# Substitutions in a minibinder designed against an EthD domain-containing protein

The target was an EthD domain-containing protein from Pleosporomycetidae.

Target sequence: MPQDTLRVIGFLKKHPDITHEEFYEHWEKKHAPLVVPWILKHGFISYMQIHTTPTSLLSLPGAVDADGCGQMEVKDWDMFMAAMQDPYYTEVIVPDEEKFIDRKTTEVLGLKTVGVQKNFIVNGKAVDAAE

Starting binder sequence: SREEREQRERIKEFKEKLEDLVDEAEENSDDEKALEKLLEEMKKAYEKQKEEAEENGYDEDEIRMYQFLYFKSKSRIKVLIIRVRKQ

Predicted complex (target, then binder):
Amino acid sequence: MPQDTLRVIGFLKKHPDITHEEFYEHWEKKHAPLVVPWILKHGFISYMQIHTTPTSLLSLPGAVDADGCGQMEVKDWDMFMAAMQDPYYTEVIVPDEEKFIDRKTTEVLGLKTVGVQKNFIVNGKAVDAAE
Amino acid sequence: SREEREQRERIKEFKEKLEDLVDEAEENSDDEKALEKLLEEMKKAYEKQKEEAEENGYDEDEIRMYQFLYFKSKSRIKVLIIRVRKQ
């Protein structure tokens, strides 16, 4: 049977000194090109950005007050930790995050989750039926 | 359950301790010696937390969370060290 994977979920708040337009532009056009080679090097399964513009989630009572959500799918914990220990993360990824992310507010949201991903439908087909 | 509540509180307390060290590092970002001392302090805090989790038989998910929090916070201080060395 295929091993379950991990999903890493991070909610982000925009750096206070930039506009929302600048935040989403940097994240997609500057930051993602730095992340992609790193996650490919380490064999991650997916990387996605969810842009929570004001028109999609603004002002809902009880909603997480975040400007975006980044997600990665990784085979297992060891693969995830190897990526975090790669000097590229410290030398390239982290400094770029500081240009567009409010580190303190993002960490206060405290909602970064690493959890076991269970798949029930993939590419339009039920996965559990294959067991 | 009480055990789940206690686990969340232990993780929260450790996260807050690491955040305090990062905050202090940011306040001393031009002082390489202070930054290296804070890295060592963070390492000792992690080693203590990991050892206690192992001695008390806390589950692997909790130990992994401590590991993740440690390496993430360590990277924040290392960026500061890289910057001060370039000056």

All structures and effects on binding reported here were computed, and none was measured experimentally.

Trial 1. With Q67V, F71L, R76E and V79I in its third helix, the binder scored far below the starting design, which remained the reference (the best design so far). No reliable bound structure emerged. Originally, Q67 had hydrogen-bonded to target W77, while F71 and V79 had packed against target helices. R76 had formed salt bridges with target E98 and E107, so reversing its charge may have introduced repulsion, although no substitution could be singled out.

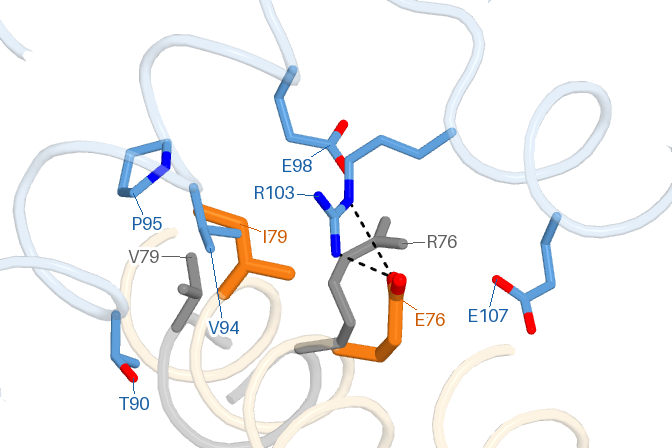
V79I and R76E near target V94, P95, E98 and E107, with old side chains in gray, new ones in orange and target residues in blue. Each close-up shows one of several predicted models, with close polar atoms joined by dashes; the description keeps to bonds found in a majority of the models.

Trial 2. K15R, R64H, Q67E and K72R together gave a better predicted binder, which became the reference. In helix 3, H64 still packed against target W77, E67 kept the hydrogen bond to that tryptophan and now also lay against it, and R72 retained the salt bridge with target E107. In helix 1, R15 lost the lysine's hydrogen bond to the E107 backbone, while E19 gained a salt bridge with target R103. The improvement could be assigned only to the set.

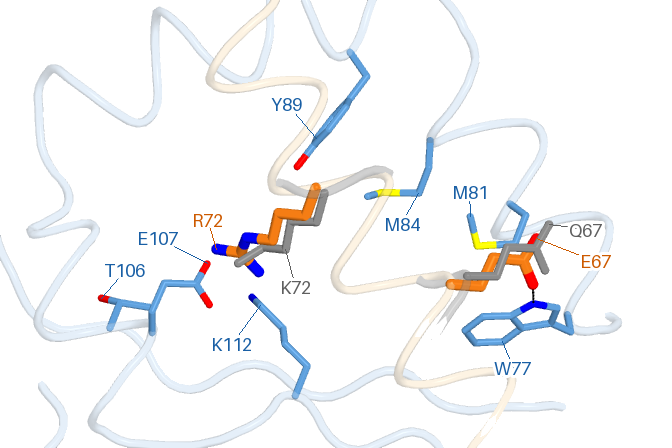
K72R and Q67E with target W77, M81, Y89 and E107.

Trial 3. The pair E19D and V79P scored far below the reference. The shorter D19 lost the salt bridge with target R103. Valine 79 had covered target T90, V94 and P95, whereas proline reached only T90. On either side of it, S75 lost its hydrogen bond to target T90 and R83 its salt bridge with target E98. Proline lacks a backbone amide hydrogen and may have distorted helix 3.

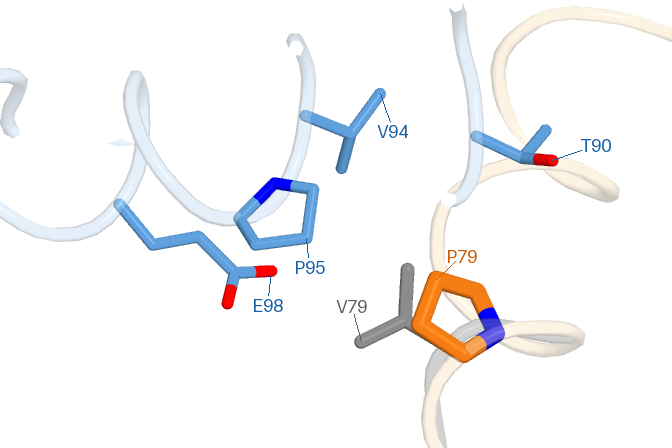
V79P beside target T90, V94, P95 and E98.

Trial 4. R72N alone made a much poorer predicted binder. Asparagine replaced the salt bridge to target E107 with a hydrogen bond, and binder E19, D23 and E26 lost their salt bridges with target R103. A short, neutral side chain apparently could not stand in for a long, positive one here.

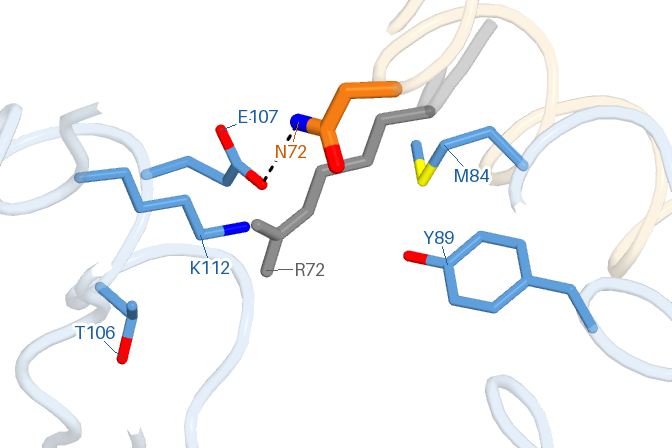
R72N with target M84, Y89, E107 and K112.

Trial 5. Combining E19Y, E26W, H64V and F71V put the score far below the reference. Both glutamates had paired with target R103, and their aromatic replacements only grazed the target. V64 still met target W77, V71 packed against target M81 and M84 instead of M81 and Q85, and E67 lost its hydrogen bond to W77. Any of these changes may have contributed.

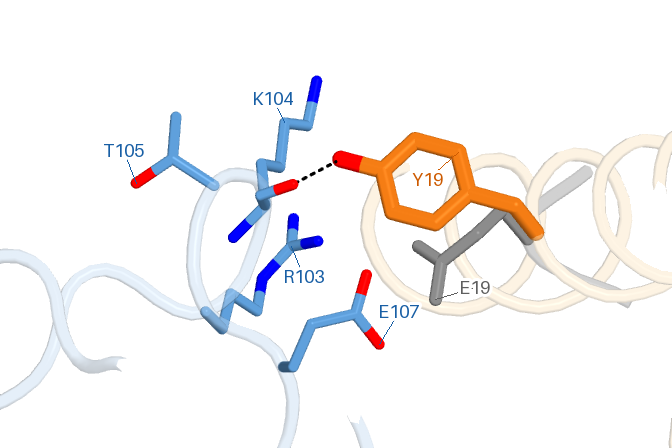
E19Y near target R103, K104 and E107.

Trial 6. The E67I variant was a much poorer predicted binder. Isoleucine still touched target M81 but neither packed against nor hydrogen-bonded to target W77. This suggested that position 67, despite its hydrophobic surroundings, needed an acceptor for the tryptophan's ring NH.

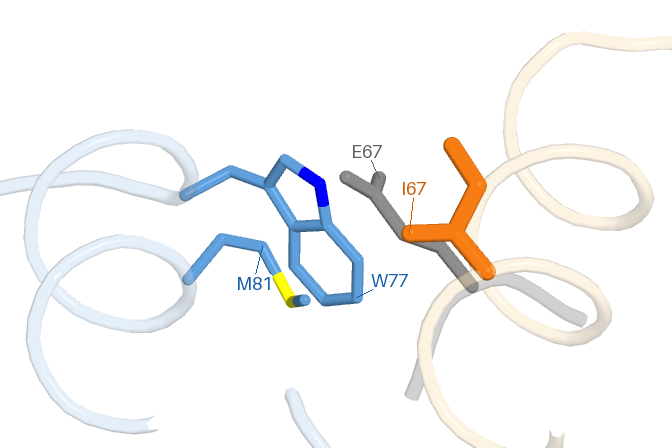
E67I beside target W77 and M81.

Trial 7. With E67N and F68L, the design scored far below the reference. N67 preserved the glutamate's contacts, including the hydrogen bond to target W77. F68 had lain against target W77, F80, M84 and K112, but leucine reached only W77 and F80. Reduced packing was a plausible cause, though the loss of charge at 67 may also have mattered.

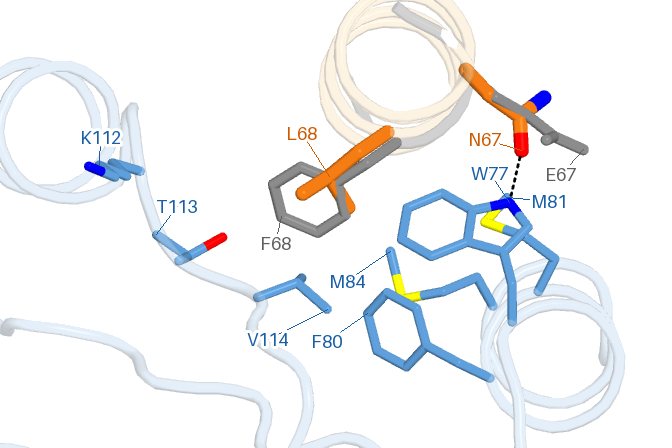
F68L and E67N with target W77, F80, M81 and M84.

Trial 8. E19L, H64Q, F71Y and I82R yielded a poorer predicted binder. L19 exchanged the salt bridge with target R103 for packing against target E107. Q64 and Y71 kept their predecessors' contacts, and R82 rested against target E91, which isoleucine had only brushed. These modest changes did not clearly explain the decline.

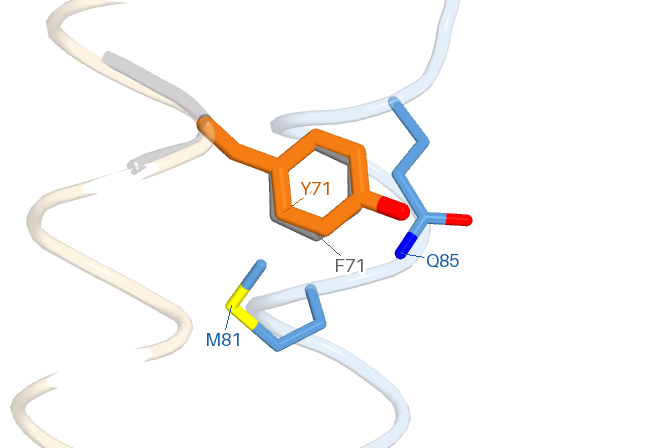
F71Y beside target M81 and Q85.

Trial 9. On its own, R72S scored far below the reference. Serine lost the salt bridge with target E107 and made only marginal contact with target M84, Y89 and K112. As with asparagine, the result pointed to a need for reach and positive charge.

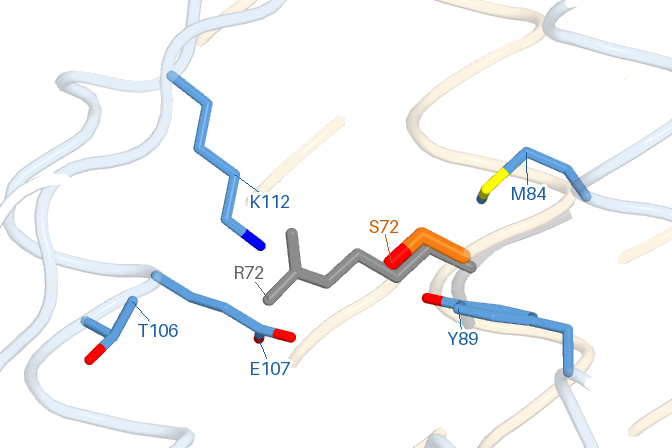
R72S with target M84, Y89, E107 and K112.

Trial 10. S73Q, in helix 3, produced a better predicted binder and was carried forward in the new reference. Serine had made no lasting contact, whereas the longer glutamine just reached target E107, and nearby S75 gained packing against target T90. The contacts changed little, so the gain may also have reflected glutamine's greater tendency to form helices.

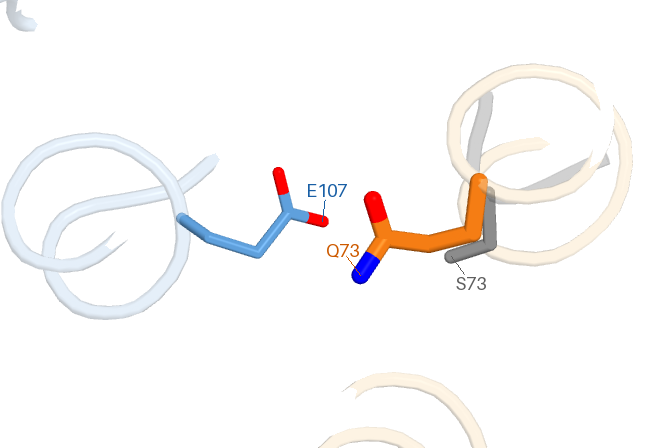
S73Q near target E107.

Trial 11. The single substitution F68V scored below the reference. Phenylalanine had spanned target W77, F80, M84 and L111, while valine met only W77. Consistent with the leucine variant, this hydrophobic patch appeared to favor a large ring.

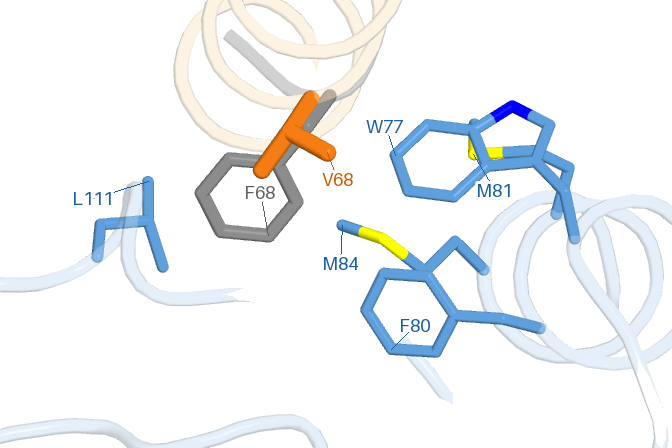
F68V with target W77, F80, M84 and L111.

Trial 12. Introducing E67R resulted in a much poorer predicted binder. Arginine packed against target M81 but, being a donor rather than an acceptor, lost the hydrogen bond to target W77. New packing between binder V22 and target R103 evidently did not compensate.

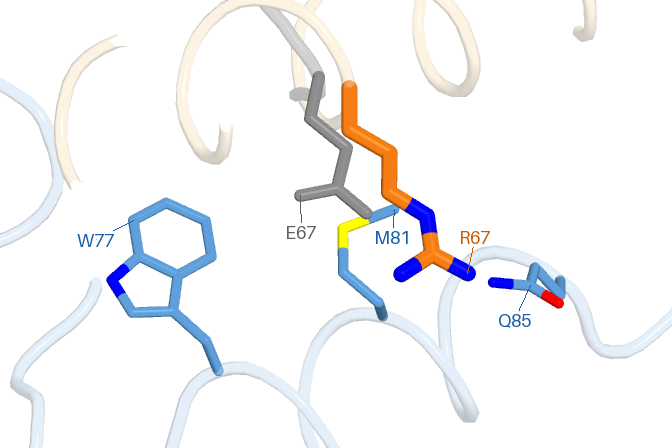
E67R beside target W77, M81 and Q85.

Trial 13. E9R and E19L, both in helix 1, scored above the reference and were retained in its successor. Position 9 had no steady target contact before or after. L19 packed against target E107, and the salt bridges from binder positions 19, 23 and 26 to target R103 disappeared. Meanwhile, R72 gained packing against E107 and Q73 hydrogen-bonded to it. Closer engagement of E107 may have outweighed the lost bridges, but neither substitution was tested alone, and E19L had also been part of the lower-scoring set in trial 8.

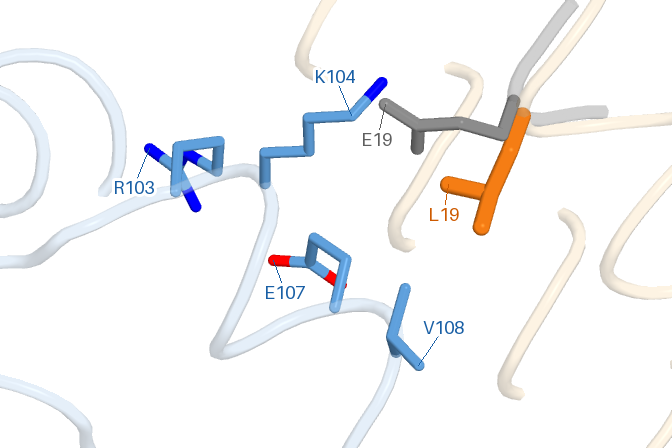
E19L near target R103, K104, E107 and V108.

Trial 14. The design carrying L19F, H64F, S75I and K78A was a much poorer predicted binder. Its placement on the target was too uncertain to assign contacts. In the reference, S75 had hydrogen-bonded to target T90 and fitted against Y89 and T90, with K78 also resting on T90. Isoleucine could not supply that bond, and the phenylalanines may have crowded target E107 and W77.

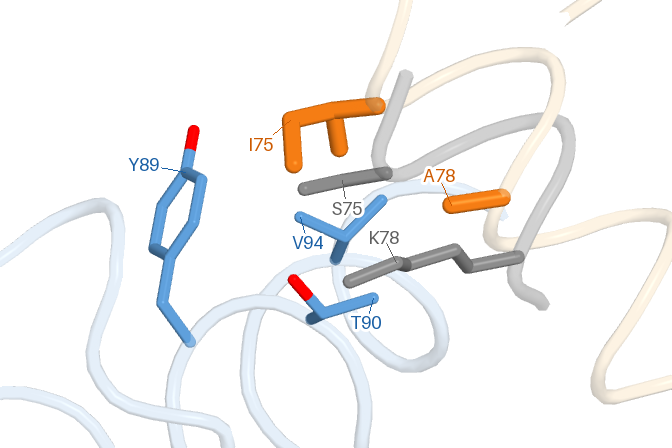
S75I and K78A with target Y89, T90 and V94.

Trial 15. H64I, F71Y, R72W and I82F together scored far below the reference. The model settled on no dependable binding position. R72 had by then formed salt bridges with target E97 and E107 and a hydrogen bond to target Y89. Tryptophan could not reproduce that charged network, which fitted the earlier losses at 72, although the accompanying substitutions may have shared responsibility.

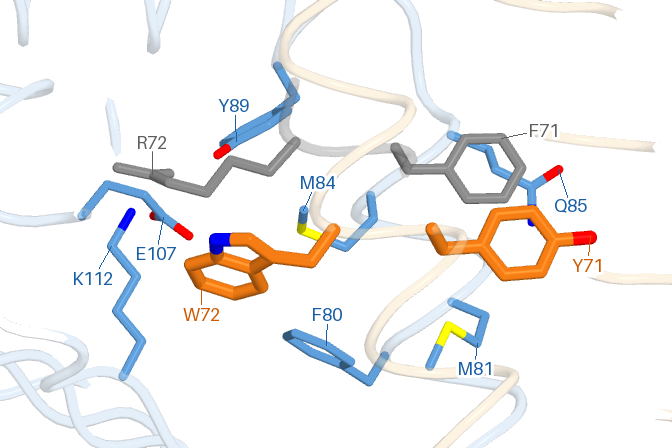
R72W and F71Y with target M81, Q85, Y89 and E107.

Trial 16. E60K, in helix 3, gave a poorer predicted binder. Neither side chain consistently touched the target, so the contacts offered no explanation. Altered electrostatics within the binder was one possibility.

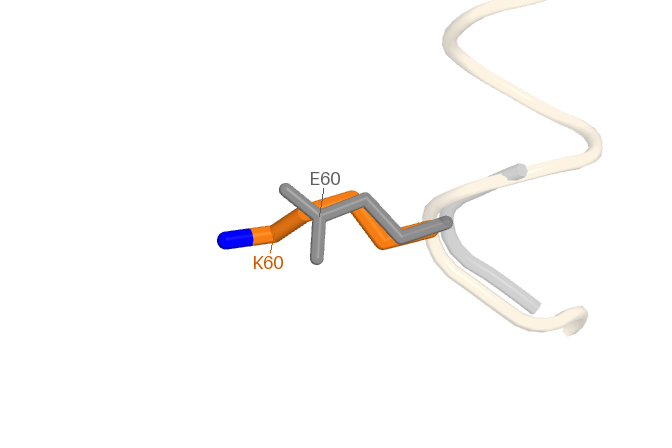
E60K, with no target residue close enough to be drawn.

Trial 17. With E26L and R83K, the score fell far below the reference. Position 26 made no stable contact in either form. K83 kept the positive charge but scarcely reached target E98, arginine's salt-bridge partner, and R72 lost its bridge with target E97. Arginine's longer reach may have mattered at 83, though E26L could not be excluded.

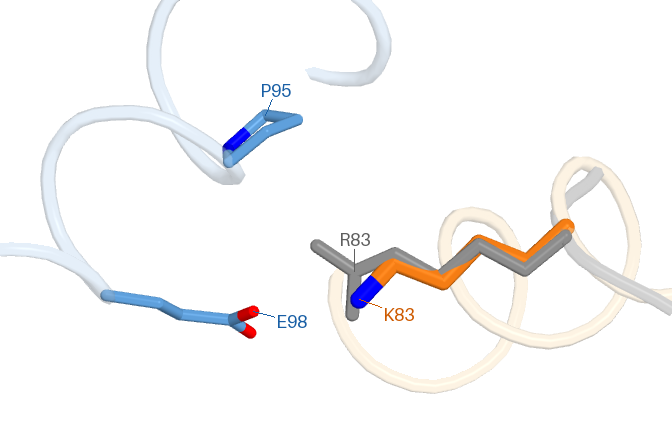
R83K near target P95 and E98.

Trial 18. E67V with R83H was a much poorer predicted binder. V67 lost the hydrogen bond to target W77, H83 lost the salt bridge with target E98, and S75 no longer engaged target T90. Polar links were thus lost at both ends and the middle of the binding face. New hydrogen bonds from R15 to the backbone of target E107 and V108 apparently did not offset this.

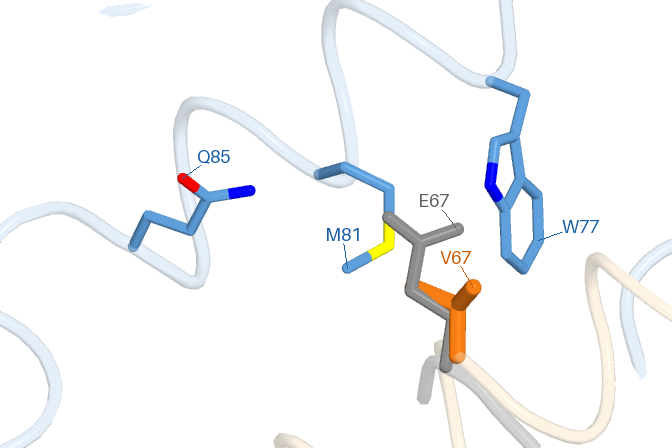
E67V beside target W77, M81 and Q85.

Trial 19. A variant with E67M, K78T, I82H and R83W scored far below the reference. No trustworthy complex was obtained. The substitutions removed the acceptor for target W77 and the positive partner for target E98, and shortened a side chain that had packed against target T90. These losses plausibly accumulated, but could not be separated.

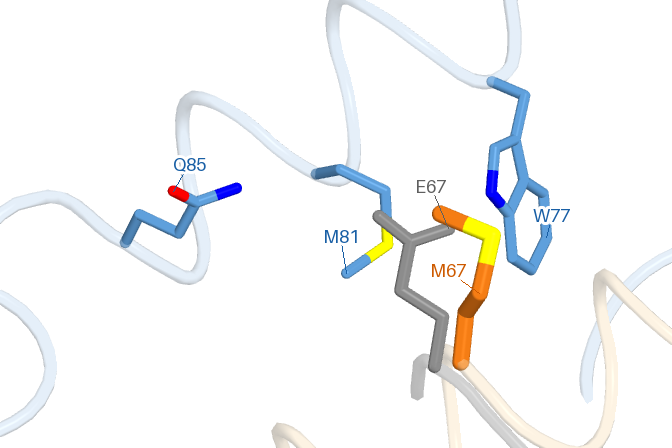
E67M beside target W77, M81 and Q85.

The best design overall came from trial 13 and carried E9R, K15R, E19L, R64H, Q67E, K72R and S73Q. It scored far above the starting design, and its interface was predicted with confidence.

Final binder sequence: SREEREQRRRIKEFREKLLDLVDEAEENSDDEKALEKLLEEMKKAYEKQKEEAEENGYDEDEIHMYEFLYFRQKSRIKVLIIRVRKQ

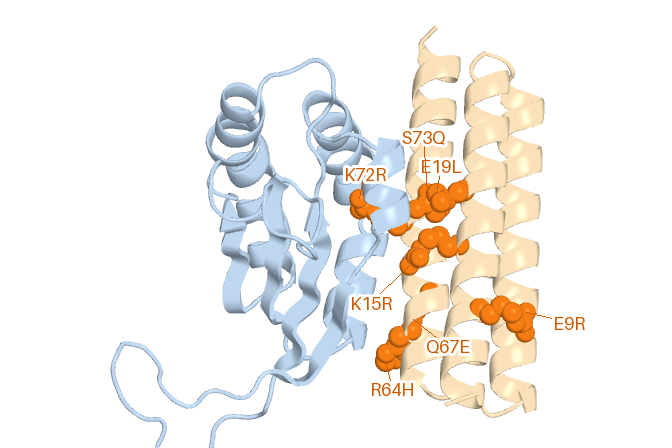
The final complex, with the target in pale blue, the binder in pale orange and side chains that differ from the start as orange spheres.

Overall, the predictions favored an interface carried by binder helix 3. Single substitutions gave the clearest support for an acceptor, preferably glutamate, at 67 facing target W77; phenylalanine at 68 on target W77, F80, M84 and L111; arginine at 72 reaching target E97 and E107; and glutamine rather than serine at 73, beside E107.

Less direct evidence favored F71 on target M81 and Q85, a small hydrogen-bonding S75 at target T90, V79 on target T90, V94 and P95, and R83 paired with target E98, with L19 and H64 packing at the margins. The predictions argued against hydrophobic or positive residues at 67, smaller ones at 68 and neutral ones at 72. Proline at 79, a negative charge at 76 and replacement of R83 also appeared unfavorable, although each was tested only alongside other substitutions.